Editing a nanobody against a Campylobacter RICIN domain-containing protein

The target was a RICIN domain-containing protein from Campylobacter, possibly a single domain of it: MPLAIINPRGSSLTVWALAEGNWVWGYTLDRSIDFGGARLWQVINLGGDIALIKNVRTGNCLHDEGRGVTHRTCNKNSKNQQWELFAMDNGAVMIRSTASNNCLRTEYGDIVQIDSVFSITMEQCTLEPNLDQQWIFIPAPIEASPLLGDK

The starting nanobody, numbered sequentially along its chain, was: QVQLVESGGGLVQPGGSLRLSCAASGFTFDQVSMGWYRQAPGKQRELVARFERIPPPYYADSVKGRFTISGDNAKNTVYLQMNSLKPEDTAVYYCNALDLSSPPSGRPEVYWGQGTQVTVSS

Co-folded model of the target and the binder:
């Protein structure tokens, strides 16, 4: 099932450059929606709490590069593509690389003052308030009908 | 290094048309996101249109249907065709490039042109 992977502050994990090995970015929800399958991911269970995270548009998998993440040809045996999904008591998840033991993090509210795009980085996982390292998986499309009440 | 050179601004009557050009050098054209911003006196700079690779071009609501952004990969140039111009469109128009492919910093790299004046008046 295709999913958007969204930080609670509104950064949606998005592929901009389609060629293998390019960085994966965060976009605000209103800008990300126009990227179609490039903003959508499939979580592929490898057993235990470990998964591949595959981009719908490119077919490439989220890959830990140390500084950040790229999308590369899927290799289920690569530790750089093996992601541990760690559930939080608020319903979000942390996404930890088995290669580095760092967590997927989005910058938010910073840097590119002209556009709604954010760096995605790999940082030491934290137990303190860490909204930048928390992610929510949302069924596509993000422009879906209201969950409750409205028709 | 990336360089952006705007052209095509000028004075035009309401209802008229202008075509802005932004010639870019120092990168592979299909590896950057190109956009046009504008800034009227006393106002903040605002996004007018953006030429992306995956999504259709983005347009601010105030210019939808009147402005068209397009790109020419062979010339490393992005264009803004502005039709049915209004006095409210008067501003300095800035070309913008975002390098979102594989920047060494791991951050979006942002480039601006020097701006070109567009004046719409009777």
């Amino acid at each position: 099932m295709p999913l958007a992977i969204i930080n609670p502050r509104g950064s949606s994990l998005t592929v901009w450059a389609l060629a293998e090995g390019n960085w994966v970015w965060g976009y605000t929800l209103d800008r990300s929606i126009d990227f179609g399958g490039a903003r959508l991911w499939q979580v592929i269970n490898l057993g235990g709490d470990i998964a591949l995270i595959k981009n719908v548009r490119t077919g490439n998998c989220l890959h830990d590069e140390g500084r950040g993440v790229t999308h590369r040809t899927c290799n289920k045996n690569s530790k750089n593509q093996q992601w541990e999904l760690f559930a939080m008591d608020n319903g979000a998840v942390m996404i930890r690389s088995t290669a580095s033991n760092n967590c997927l993090r989005t910058e938010y509210g910073d840097i590119v003052q002209i556009d709604s795009v954010f760096s995605i980085t790999m940082e030491q996982c934290t137990l303190e308030p860490n909204l930048d390292q928390q992610w929510i998986f949302i069924p596509a499309p993000i422009e879906a009908s209201p969950l409750l009440g409205d028709k | 290094q990336v360089q952006l050179v705007e052209s095509g601004g000028g004075l035009v009557q309401p209802g008229g048309s202008l075509r802005l050009s932004c010639a870019a050098s120092g990168f592979t054209f299909d590896q950057v996101s190109m956009g046009w911003y504008r800034q009227a006196p006393g106002k903040q700079r605002e996004l007018v249109a953006r030429f992306e690779r995956i999504p259709p071009p983005y347009y601010a609501d105030s210019v939808k249907g009147r402005f068209t952004i397009s790109g020419d990969n062979a010339k490393n140039t992005v264009y803004l065709q502005m039709n049915s111009l209004k006095p409210e469109d008067t501003a300095v128009y800035y070309c913008n490039a975002l390098d979102l492919s594989s920047p060494p910093s791991g951050r979006p790299e942002v480039y601006w042109g020097q701006g070109t004046q567009v004046t719409v008046s009777s």

Every structure and outcome below reflects a computer prediction of the interface, and none was measured in a lab.

The first mutant carried Y58R in CDR2, and versus the starting design it was predicted to be the stronger binder. The tyrosine had only grazed target R31, whereas the arginine packed against it. Arginines can stack through their flat ends, but they also repel, so the contacts did not clearly explain the gain. This mutant became the parent, the design on which further edits were made.

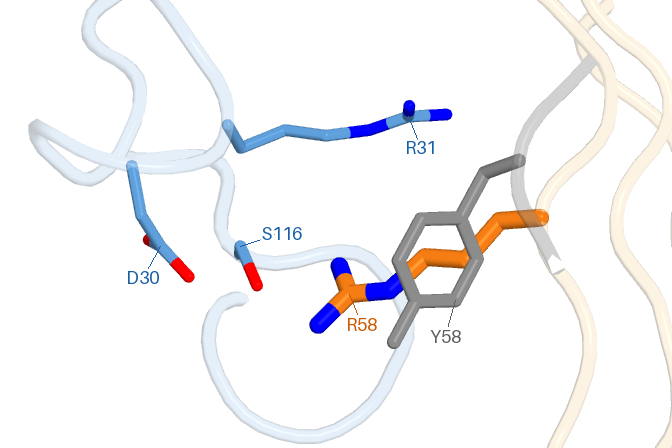
Y58R near target D30, R31 and S116, with the old side chain gray, the new one orange and target residues blue. Only one of the repeated predictions is pictured each time, with dashes for its possible hydrogen bonds; the text counts only contacts that most of the models share.

Introduced into this parent, I54N in CDR2 was a neutral change for predicted binding. The isoleucine had packed on target L18 and F35. Asparagine kept L18, lost F35 and hydrogen-bonded to the backbone of target W16, so a polar contact may have paid for the lost hydrophobic one. The parent kept I54.

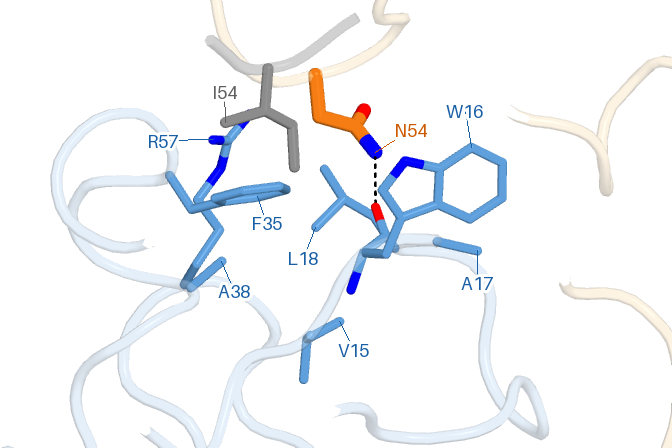
I54N with target W16, L18 and F35.

Computationally, the mutant carrying Q31L+V32I+R107G bound more favorably than the parent. The two CDR1 positions only brushed target W16 before and after, although the new leucine also reached toward target A17 and N22. In CDR3, the arginine had made just glancing contacts, while the glycine formed a backbone hydrogen bond to target S119. Glycine's flexibility may have helped the loop settle against that strand, but no edit could be credited alone. All three were carried forward.

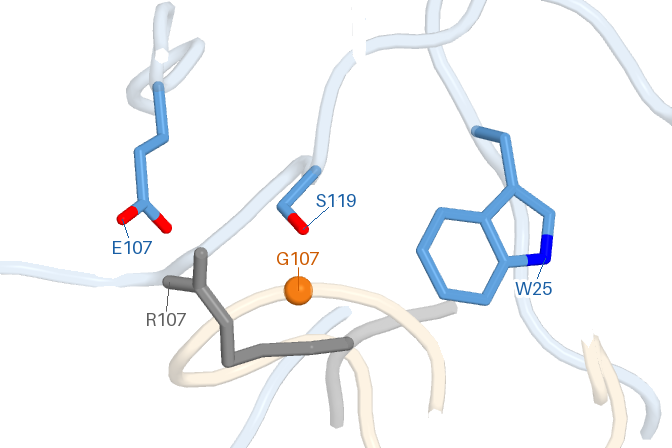
R107G with target W25, E107 and S119.

Basically, I32V left predicted binding where it was. Isoleucine and the restored valine both made only marginal contact with target W16, so one methyl group seemed to matter little in this part of CDR1. That also suggested that the preceding gain had come from Q31L, R107G or both. The parent kept I32.

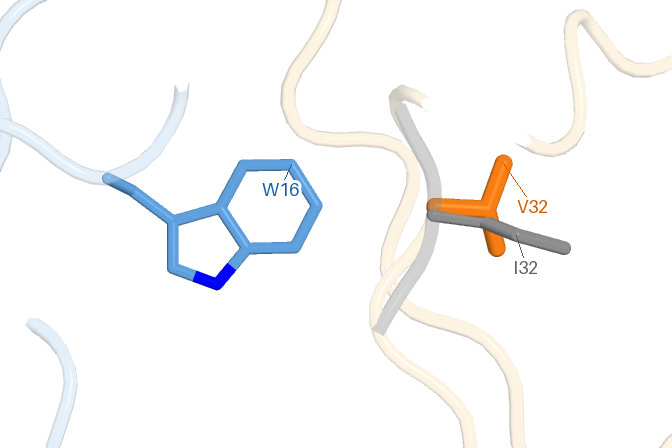
I32V beside target W16.

Versus the parent, the R58Y+V110D mutant was predicted to be the weaker binder. Tyrosine gave up the salt bridge to target D30 and the hydrogen bond to target S116 that R58 made in this parent. In CDR3, V110 had packed on target I114, while aspartate only skimmed target Q113, and framework Y37 lost its hydrogen bond to the I114 backbone. A charged side chain is a poor partner for isoleucine, but this pair alone could not show which edit was responsible. Both were dropped.

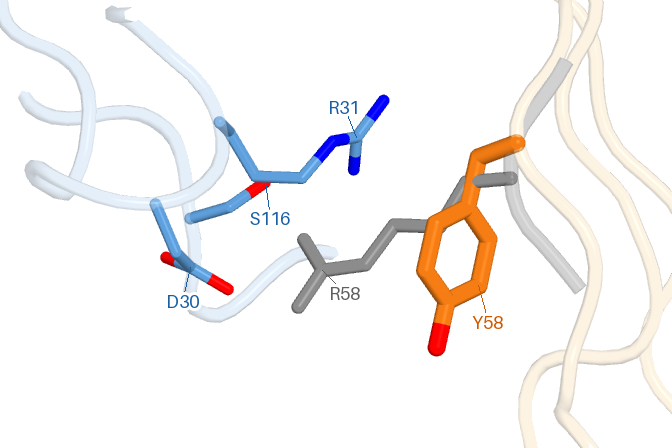
R58Y with target D30, R31 and S116.

Introduced on its own, R58Y was neutral for modelled binding. The tyrosine packed on target R31, and the bonds to target D30 and S116 disappeared at no evident cost. This pointed to V110D as the likely problem in the previous mutant. It also showed that arginine's early advantage depended on the surrounding design. The parent retained R58.

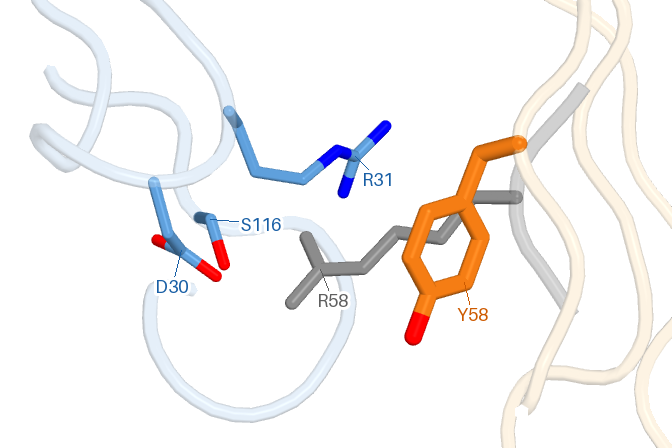
R58Y alone, with target D30, R31 and S116.

In the computation, the mutant carrying D30K+S33G in CDR1 bound less favorably than the parent. Binder D30 had lightly touched target W16, and lysine found no consistent partner. S33 had packed on that tryptophan, but glycine, with no side chain, hardly reached it. Binder L98 also lost contact with target D115. Thinner packing on W16 was a plausible cause, though the charge reversal could have contributed. Neither edit was kept.

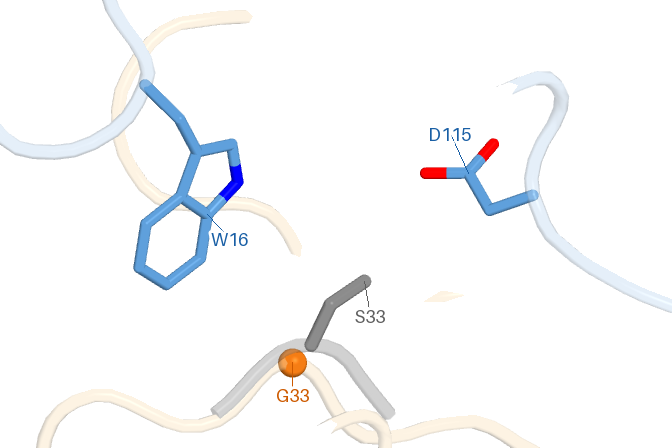
S33G with target W16 and D115.

I32T+L100F pushed predicted binding upward. Threonine, like isoleucine, stayed at the fringe of target W16. In CDR3, L100 had packed on target W16 and W25, and phenylalanine kept both while adding target Y27 and V117. A broad ring suits such an aromatic, hydrophobic patch, which made L100F the likelier contributor, although it was not tested alone. This mutant became the parent.

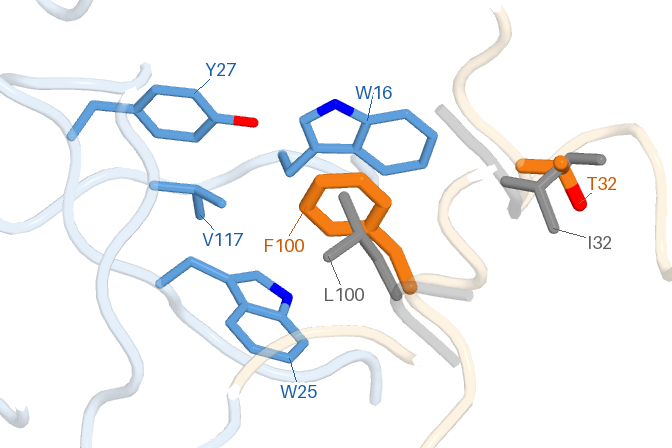
L100F and I32T with target W16, W25, Y27 and V117.

Compared with that parent, G106Y+P108W in CDR3 gave a weaker binder in the prediction. G106 had made a backbone hydrogen bond to target E107, which tyrosine merely brushed. Tryptophan kept the proline's contacts with target W25 and V117 but traded target I111 for F118. Backbone bonds from binder S101 to target W23 and from binder P104 to target S119 also vanished. Glycine and proline both shape a loop, so two bulky replacements may have shifted it. The edits were discarded.

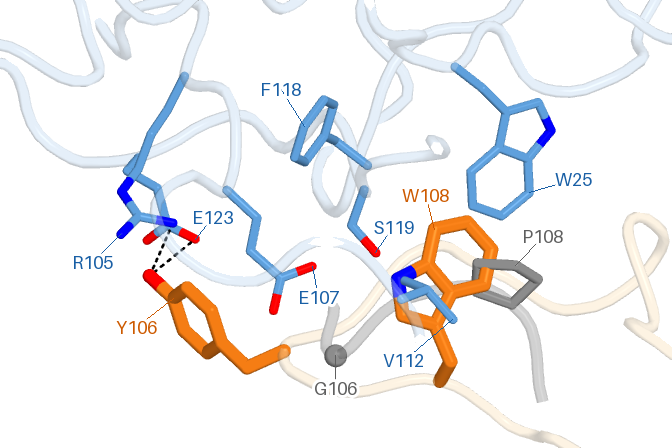
P108W and G106Y, with the old binder laid onto the new pose, near target W25, E107, F118 and S119.

Introduced into CDR1, L31F was a setback for predicted binding. Leucine had lain loosely by target W16, A17 and N22, and phenylalanine packed more closely on the last two. The contacts did not explain the decline, a reminder that extra packing need not make a better design. The parent kept L31.

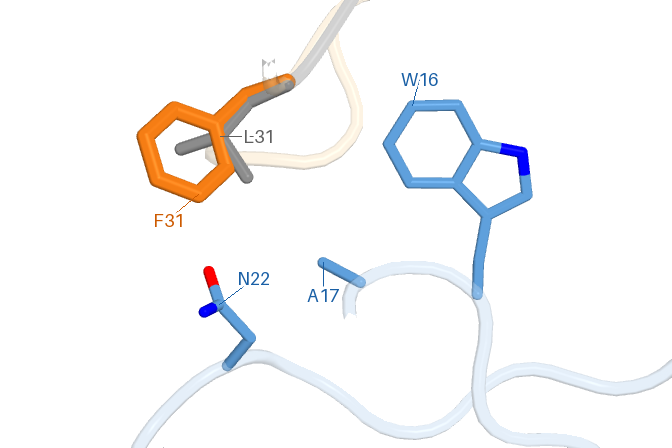
L31F with target W16, A17 and N22.

Computationally, E52D+P55A+S102R bound comparably to the parent. In CDR2, aspartate preserved the glutamate's hydrogen bond to target W16 and its salt bridge to target R31, suggesting that either acid could serve. Alanine kept the proline's packing on helical target residues D34 and F35 but lost R31. In CDR3, position 102 still bonded to target W23 through its backbone, which any side chain could in principle allow. The parent was unchanged.

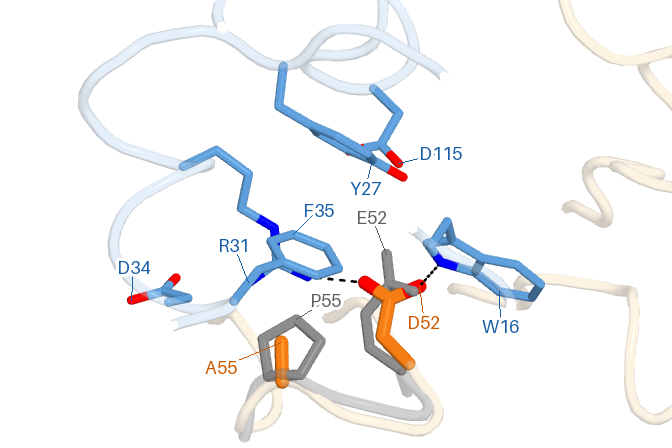
E52D and P55A with target W16, R31, D34 and F35.

P55A+P103Y moved predicted binding neither up nor down. Alanine again held target D34 and F35 without reaching target R31. In CDR3, P103 had packed on target R67, and tyrosine added target W23. This stretch of the loop apparently had room for a ring, but the pair brought no net benefit and was not carried forward.

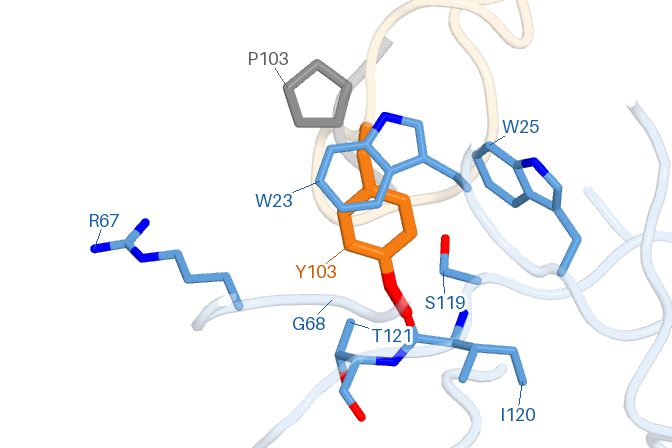
P103Y with target W23 and R67.

Versus the parent, the R50Y+P104R mutant was expected to bind more weakly. R50 in CDR2 had packed on target D115 and formed a salt bridge with it, which an uncharged tyrosine could not replace. In CDR3, arginine kept the backbone bond of P104 to target S119 but lost its packing on target W23 and W25. Proline rings sit well against tryptophans, so either loss could have mattered. Both edits were dropped.

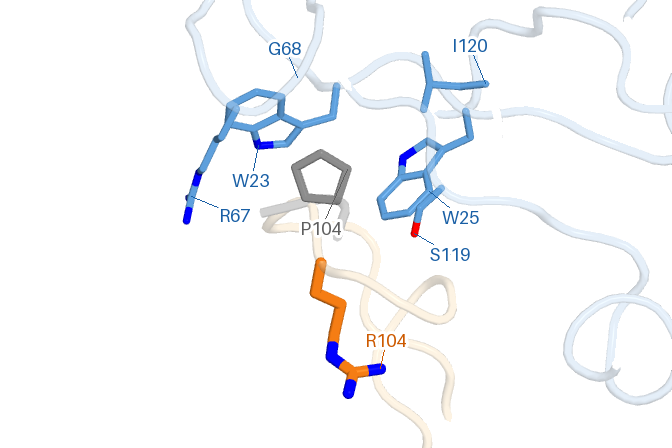
P104R with target W23, W25 and S119.

Introduced together into CDR1, L31I+S33T were a large setback for predicted binding. Isoleucine packed on target W16, which leucine had only grazed, and threonine packed there as serine had. Meanwhile, binder F100 lost target Y27 and V117. Both new side chains branch close to the backbone and may have crowded W16, disturbing the fit of F100, though their effects were not separated. The parent stood.

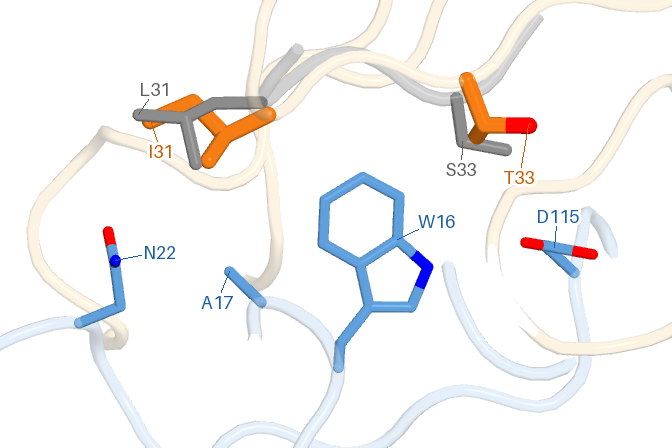
L31I and S33T with target W16, A17 and N22.

In the prediction, I54N+S102R+P103Y bound about as well as the parent. Asparagine again bonded to the backbone of target W16 and kept target L18, giving up the isoleucine's packing on W16 and F35. R102 retained the serine's backbone bond to target W23. Y103 kept the proline's packing on target R67 and added both W23 and a hydrogen bond to the R67 backbone. These positions again looked tolerant, and no edit was adopted.

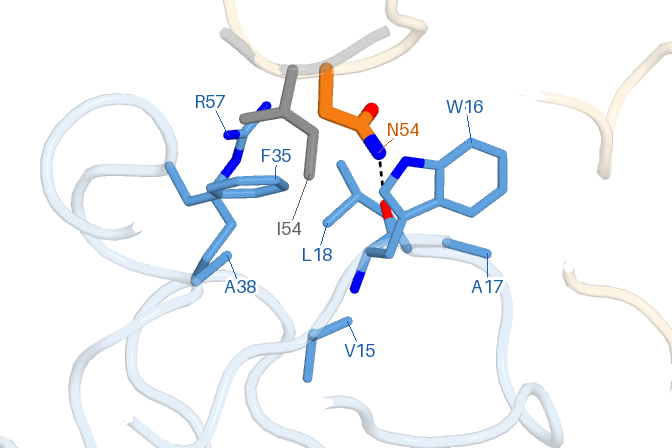
I54N with target W16, A17, L18 and F35.

R50G+L98Y pushed predicted binding sharply downward. Glycine left CDR2 without its salt bridge or any lasting contact at position 50. In CDR3, L98 had packed on target I111, I114 and D115, whereas tyrosine lay against target V112, Q113 and I114 and bonded to the I114 backbone. Both edited positions thus let go of D115. Both mutants lacking R50 fared poorly, consistent with a role for its charge, but each carried a second edit. This pair was discarded too.

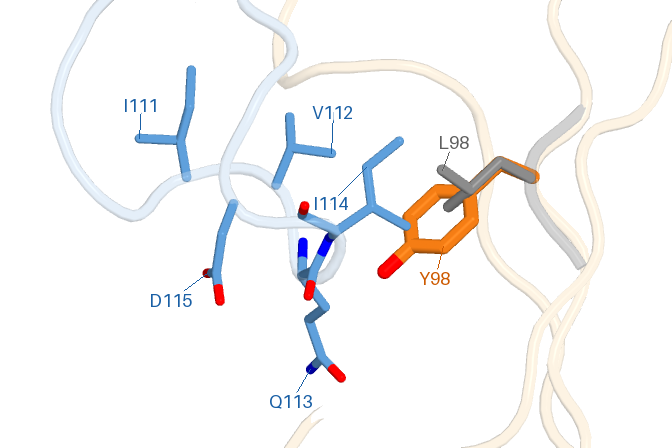
L98Y with target I111, V112, Q113, I114 and D115.

The best design overall was the parent established by I32T+L100F. It differed from the start by Q31L+V32T+Y58R+L100F+R107G and was predicted to bind far better, with a confidently modelled interface. Its sequence was: QVQLVESGGGLVQPGGSLRLSCAASGFTFDLTSMGWYRQAPGKQRELVARFERIPPPRYADSVKGRFTISGDNAKNTVYLQMNSLKPEDTAVYYCNALDFSSPPSGGPEVYWGQGTQVTVSS

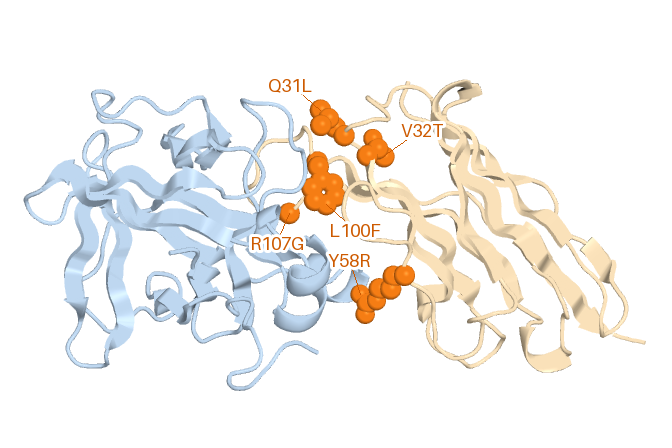
The whole final complex, with the target pale blue, the binder pale orange and side chains that differ from the start as orange spheres.

The predictions favored a binder that covered the target's aromatic residues closely. Binder F100 spanned target W16, W25, Y27 and V117, with a small serine at binder position 33 beside W16 and prolines at 104 and 108 against W25. Binder glycines 106 and 107 accompanied backbone bonds to target E107 and S119. Around target I114, the favored partners were hydrophobic L98, V110 and W112, plus a hydrogen bond from Y37. The favored charges were an arginine at binder position 50 for target D115 and an acid at 52 for target R31. Binder positions 54, 55, 102 and 103 tolerated the substitutions tried, as did 32, and the benefit of R58 depended on context.

The predictions argued against phenylalanine at binder position 31 and a negative charge at 110. With less certainty, because the edits came in pairs, they also disfavored removing R50, replacing S33 or P104, and putting bulky rings at 98, 106 and 108.